User: How does a nanobody grip a surface where greasy and aromatic side chains lie among charged ones? It has to cover the former without stranding the latter. My target is the small ribosomal subunit protein bS6 from Chloroflexota.

Target sequence: MKQYELVIVISPEVDQENSDKIINNLSTLVNSNEGTIEDWDRWGMRKLAYPINKFREGNYASSLINIDPAKVTTIEGNIRSNEDILRHLLTTKD

Starting nanobody: QVKLQESGGGLVQPGGSLRLSCASSVPISRFLDMGWYRQAPGKQRELVAGISYEGDAFYADSVKGRFTISRDDAKNTVFLQMNSLTTEDTAVYYCNAILARRGSEYDYWGQGTQVTVSS

Predicted structure:
């Protein structure tokens, strides 16, 4: 088990209800891979360094995850398959 | 304090090459993404290239095939290799990074490095 901070950037075209579904689905995925995840912290609309699909900004949210490092590729694979998640960052917490 | 420092600019003849570096005071693995911008006198700042946390690259049409962005996490540095330079590439080049951090200070810029393409 290792602790990570996960940051995601959700497309600005996604409304609040669908944004909540994205976040809840990720939490469920972490739990189903025998991990734990803290409540999500929403940071609001922020810039990107360069545009993604013409979007220059998106809705940032973060959480702390405890999970086996061997399961990280499954979490990141799910994130990559979601068109509504423009960018993500997963960093170890020391 | 996050600090970005560009280097590698200078005077070069048309057709020549330069390699710009953007050194970071913190690990570049903390940035969501990074980019190179440029601003010529009297013009608006424009995106040149970008690179994501996962290493995916983006290029403006005007530089595709001539410029290559890369990252070296061990050196905390992002590079811009610029080949086949023309006078249209003359500008101050700026490094930009978006720190994946809660709070108001997340958008960082270097001081810039001058690139001059002239015979």

Advisor: The site spans a β-sheet face and a neighbouring loop, so both shape and charge need matching. Every structure and binding change here is computed, not measured. Numbering runs sequentially along each chain, without an antibody scheme.

User: Does the Gly50Asp variant hold on to the target more tightly?

Advisor: Seemingly not; its predicted grip loosens. This CDR2 glycine only grazes target Tyr50, while aspartate packs against it and hydrogen-bonds to it. But the pose shifts, and binder Asp33 loses its hold on target Ala49. Putting another negative charge near Asp33 may be unfavourable.

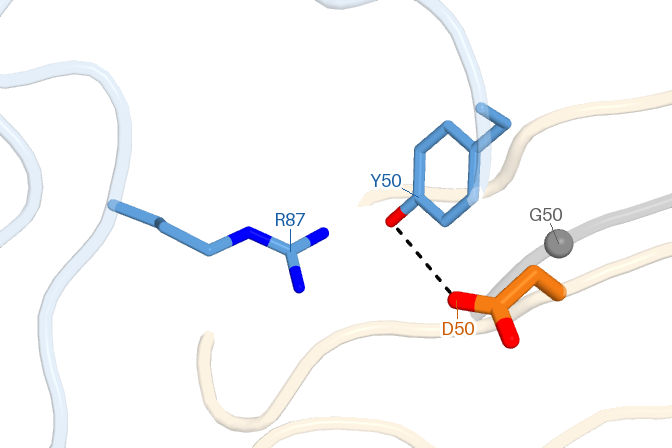
Gly50Asp near target Tyr50 and Arg87, with the old side chain gray, the new one orange and target residues blue. Each close-up shows one of several predicted models, with close polar atoms joined by dashes; the text counts only contacts that most of the models share.

User: Is the Arg102Lys variant a stronger binder than the working design?

Advisor: No, it is predicted to be equivalent. Either CDR3 side chain lies against target Trp43 and forms a salt bridge with Asp41, so the two cations appear interchangeable. Arginine stays.

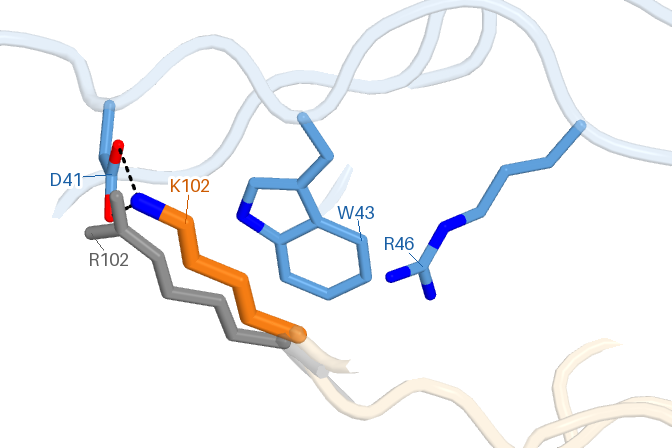
Arg102Lys with target Asp41, Trp43 and Arg46.

User: Identify the impact of Met34Leu on binding strength.

Advisor: Computed binding strength is unaffected. Both hydrophobic residues at this CDR1 position merely brush target Ala49 and Tyr50, so methionine remains.

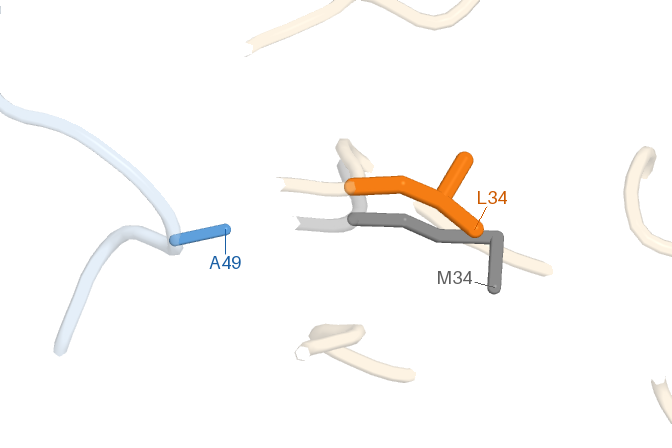
Met34Leu with target Ala49.

User: So if I introduce Ser29Asp, does binding go down?

Advisor: No, it is expected to hold steady. Serine and aspartate alike sit at the fringe in CDR1, hardly reaching target Leu89 and Thr91. The added charge finds no partner and is not kept.

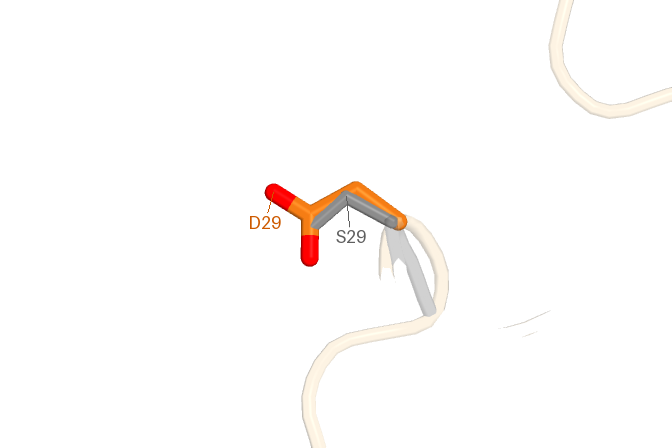
Ser29Asp, with no target residue close enough to draw.

User: Predict the consequence of Asp33Gly for target engagement.

Advisor: Probably weaker engagement, by the prediction. In CDR1, Asp33 forms a salt bridge with target Arg87, hydrogen-bonds to the Ala49 backbone and rests against Tyr50. Glycine has no side chain to do this, and new contacts elsewhere apparently cannot compensate. Aspartate stays.

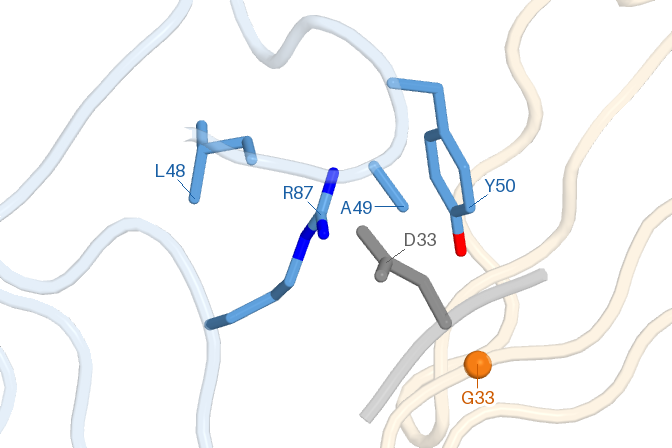
Asp33Gly with target Leu48, Ala49, Tyr50 and Arg87.

User: Is the nanobody a worse binder after Asp56Asn?

Advisor: No, it is modelled to bind about the same. This CDR2 residue scarcely meets target Tyr50 in either form, so its charge seems unimportant. The working design is still the starting sequence.

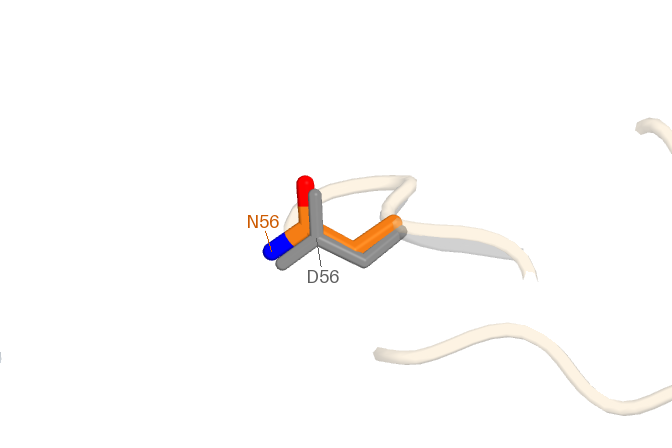
Asp56Asn, with no target residue near enough to show.

User: Does the Gly50Lys variant hold on more tightly?

Advisor: Seemingly yes, its predicted grip tightens. Lysine packs against target Tyr50, which glycine only skims, and the pose shifts. Binder Leu32 leaves target Tyr60 and His88 but gains Leu89 and a backbone hydrogen bond to Arg87. Binder Asp33 trades its hydrogen bond to Ala49 for one to Tyr50.

Aspartate at binder position 50 also packs on that ring and also costs the Ala49 bond, so the difference may lie in lysine's length or positive charge. Gly50Lys joins the working design.

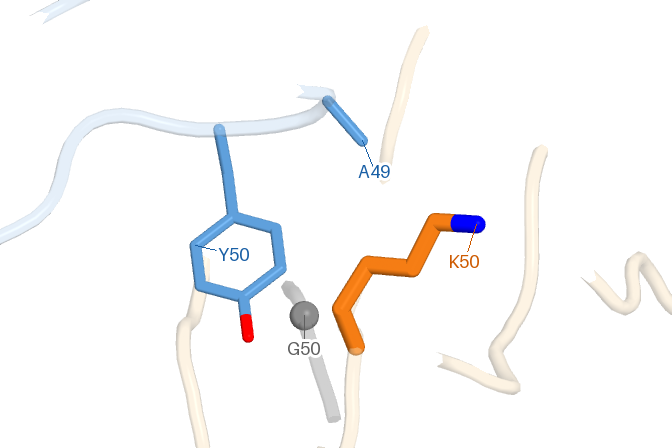
Gly50Lys with target Ala49 and Tyr50.

User: Is the Phe31Lys variant a stronger binder than this working design?

Advisor: No, it is predicted to be far weaker, with no reliable docking arrangement. Phe31 in CDR1 has only a glancing contact with target Leu89, which does not explain such a loss. The ring may support the loop's shape, and it is retained.

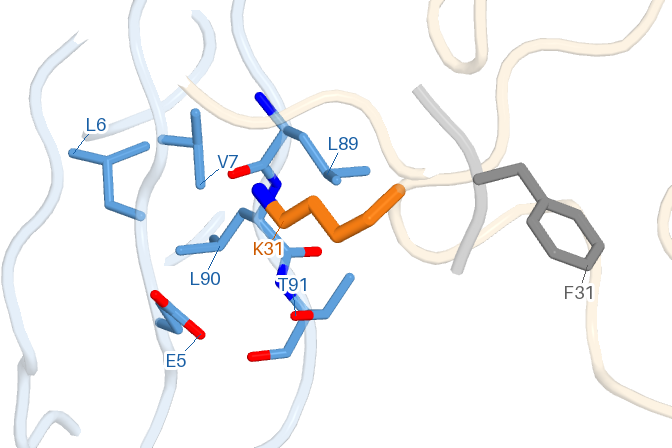
Phe31Lys laid onto the earlier pose, near target Val7, Leu89 and Thr91.

User: Identify the impact of Ala100Lys.

Advisor: Predicted binding strength decreases sharply, and no trustworthy pose emerges. Ala100 in CDR3 nestles against target Trp43. A long, charged side chain probably cannot fit where that methyl group sits, so alanine stays.

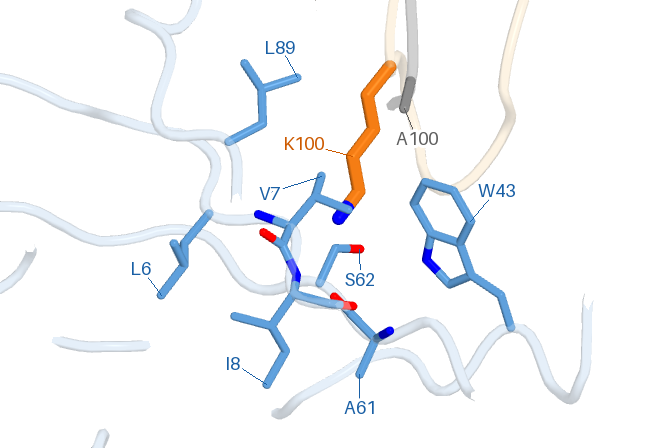
Ala100Lys overlaid on the earlier pose, near target Val7, Trp43 and Leu89.

User: So if I introduce Glu54Val, does binding go down?

Advisor: Yes, it drops steeply in the prediction. In the working design, this CDR2 glutamate forms a salt bridge with target Arg87 and a hydrogen bond to the His88 backbone. Valine can make neither and only brushes Arg80 and His88. Binder Leu32 also loses Arg87, suggesting that the glutamate helps seat CDR1. It stays.

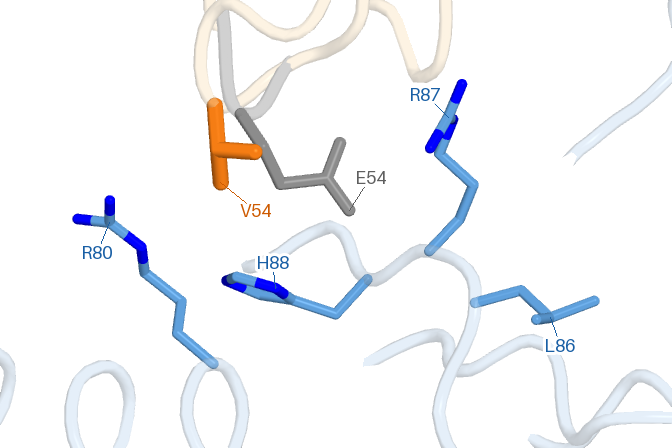
Glu54Val with target Arg80, Leu86, Arg87 and His88.

User: Predict the consequence of Phe58His for engagement.

Advisor: The model points to weaker engagement. Phe58 in CDR2 covers target Tyr50 and Pro51, whereas histidine keeps only Tyr50. The smaller, more polar ring seems a poorer match for this nonpolar patch, so phenylalanine remains.

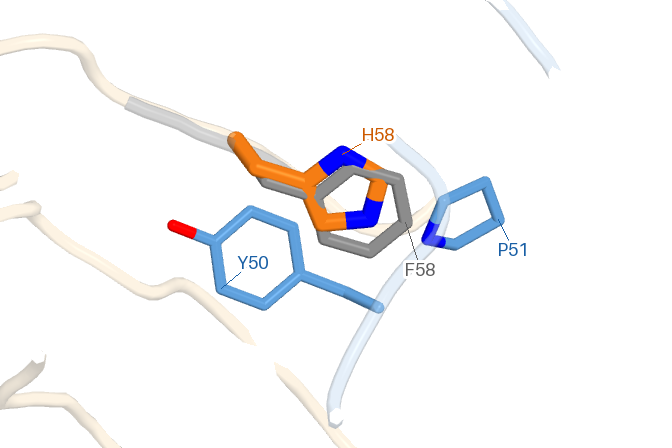
Phe58His with target Tyr50 and Pro51.

User: Is the nanobody a worse binder after Leu32Glu?

Advisor: Yes, it is expected to bind far worse, and cannot be placed on the target with confidence. Leu32 in CDR1 lies against target Leu89 and Arg87. Although that arginine is positive, burying a carboxylate beside Leu89 is probably too costly. Leucine stays.

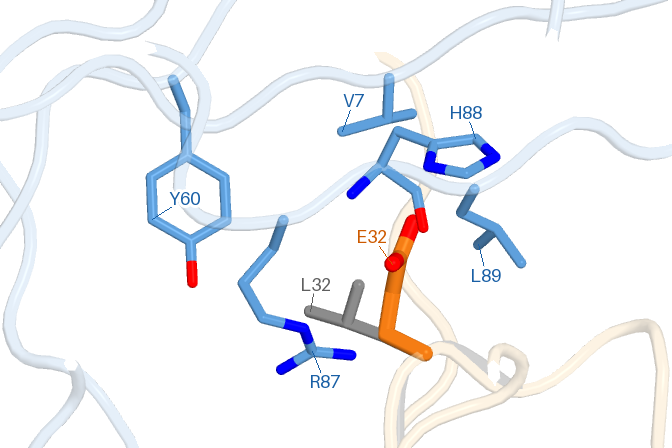
Leu32Glu superimposed on the earlier pose, near target Val7, Tyr60, Arg87 and Leu89.

User: Does the Arg101Thr variant hold on more tightly?

Advisor: Seemingly yes, according to the model. This CDR3 arginine makes only fleeting contact with target Glu5 and Trp43, while threonine hydrogen-bonds to Glu5. A short, well-placed hydroxyl may serve better than a long cation, particularly with target Lys93 nearby. The working design becomes Gly50Lys/Arg101Thr.

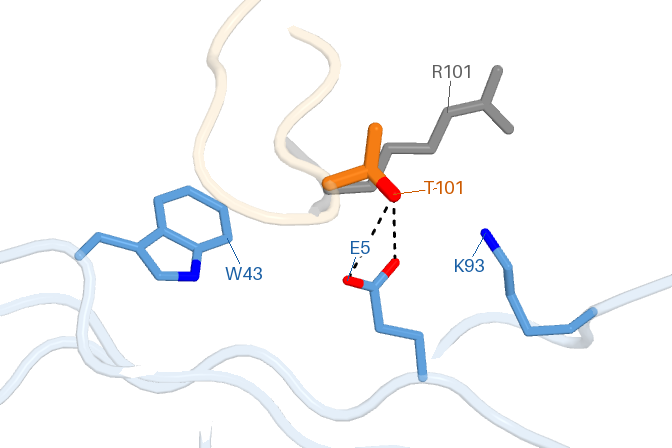
Arg101Thr with target Glu5, Trp43 and Lys93.

User: Is the Ser29Leu variant a stronger binder than that?

Advisor: No, it is computed to be equivalent. Like serine and aspartate, leucine hardly reaches target Leu89 and Thr91. This CDR1 position looks too peripheral to matter, and serine remains.

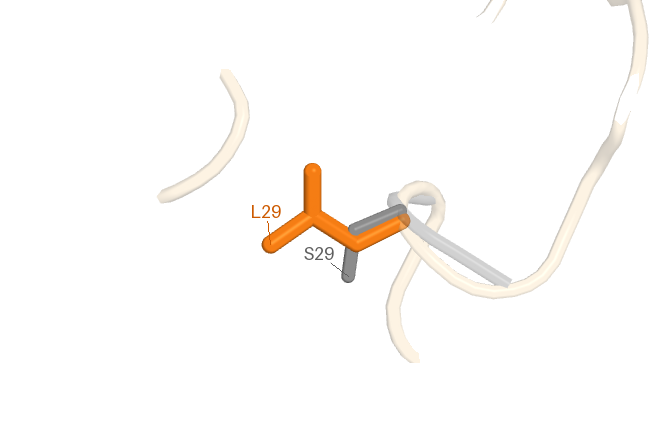
Ser29Leu, with no target residue within drawing range.

User: Identify the impact of Glu54Thr.

Advisor: Modelled binding strength decreases. Threonine settles against target Arg80 but gives up glutamate's salt bridge to Arg87 and hydrogen bond to His88, and binder Leu32 again loses Arg87. As with valine, a short, neutral side chain seems unable to replace the carboxylate, so glutamate stays.

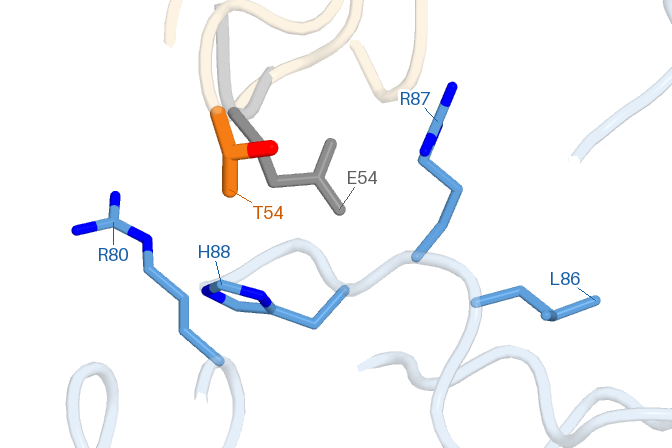
Glu54Thr with target Arg80, Leu86, Arg87 and His88.

User: So if I introduce Asp33Phe, does binding go down?

Advisor: Yes, it is predicted to drop heavily, leaving no dependable pose. Asp33 now hydrogen-bonds to target Tyr50 and pairs with Arg87. Phenylalanine, like glycine, can do neither, and its bulk may also crowd the interface. Aspartate is kept.

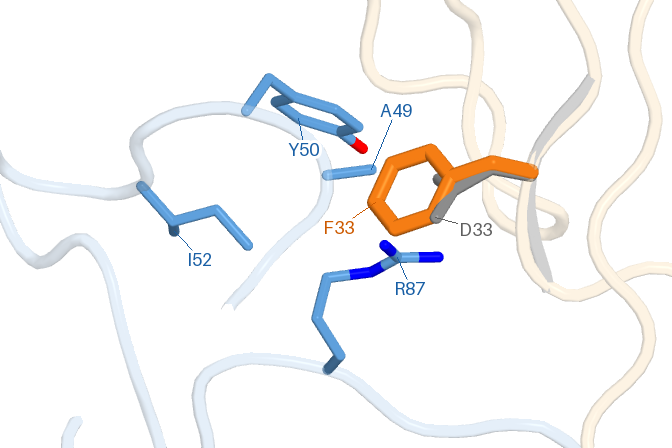
Asp33Phe placed on the earlier pose, near target Ala49, Tyr50, Ile52 and Arg87.

User: Predict the consequence of Glu105Leu for engagement.

Advisor: Probably stronger engagement, the prediction says. This CDR3 glutamate touches and hydrogen-bonds to target Tyr60. Leucine gives up the bond but packs against both Tyr60 and Trp43. Covering these aromatic rings with a nonpolar side chain is plausibly worth more, and the replacement is carried forward.

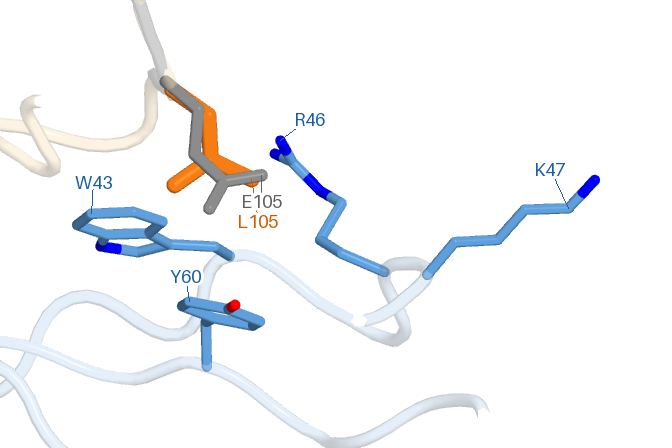
Glu105Leu with target Trp43, Arg46, Lys47 and Tyr60.

User: Which design is best overall, and what does this target want?

Advisor: Gly50Lys/Arg101Thr/Glu105Leu is predicted to bind far better than the start, with a confidently modelled interface.

Final sequence: QVKLQESGGGLVQPGGSLRLSCASSVPISRFLDMGWYRQAPGKQRELVAKISYEGDAFYADSVKGRFTISRDDAKNTVFLQMNSLTTEDTAVYYCNAILATRGSLYDYWGQGTQVTVSS

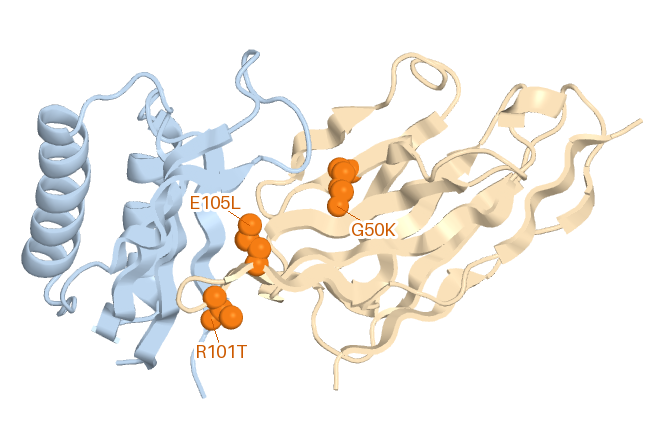
The final complex, with the target pale blue, the binder pale orange and side chains that differ from the start as orange spheres.

The predictions favor acidic side chains at binder positions 33 and 54, both paired with target Arg87, and hydrophobic Leu32 against target Leu89. Around target Tyr50, they favor lysine at binder position 50 and phenylalanine at 58. In CDR3, they favor small Ala100 against target Trp43, the hydroxyl of Thr101 for target Glu5, and nonpolar Leu105 across target Trp43 and Tyr60. Binder Tyr53 also hydrogen-bonds to target Glu76 and the Leu90 backbone, though no variant tests it.

Binder positions 29, 34, 56 and 102 tolerate the replacements tried, without predicted gain. The things to avoid are removing either acid that pairs with Arg87, placing aspartate at binder position 50 or histidine at 58, and putting charge in place of the binder's Phe31, Leu32 or Ala100.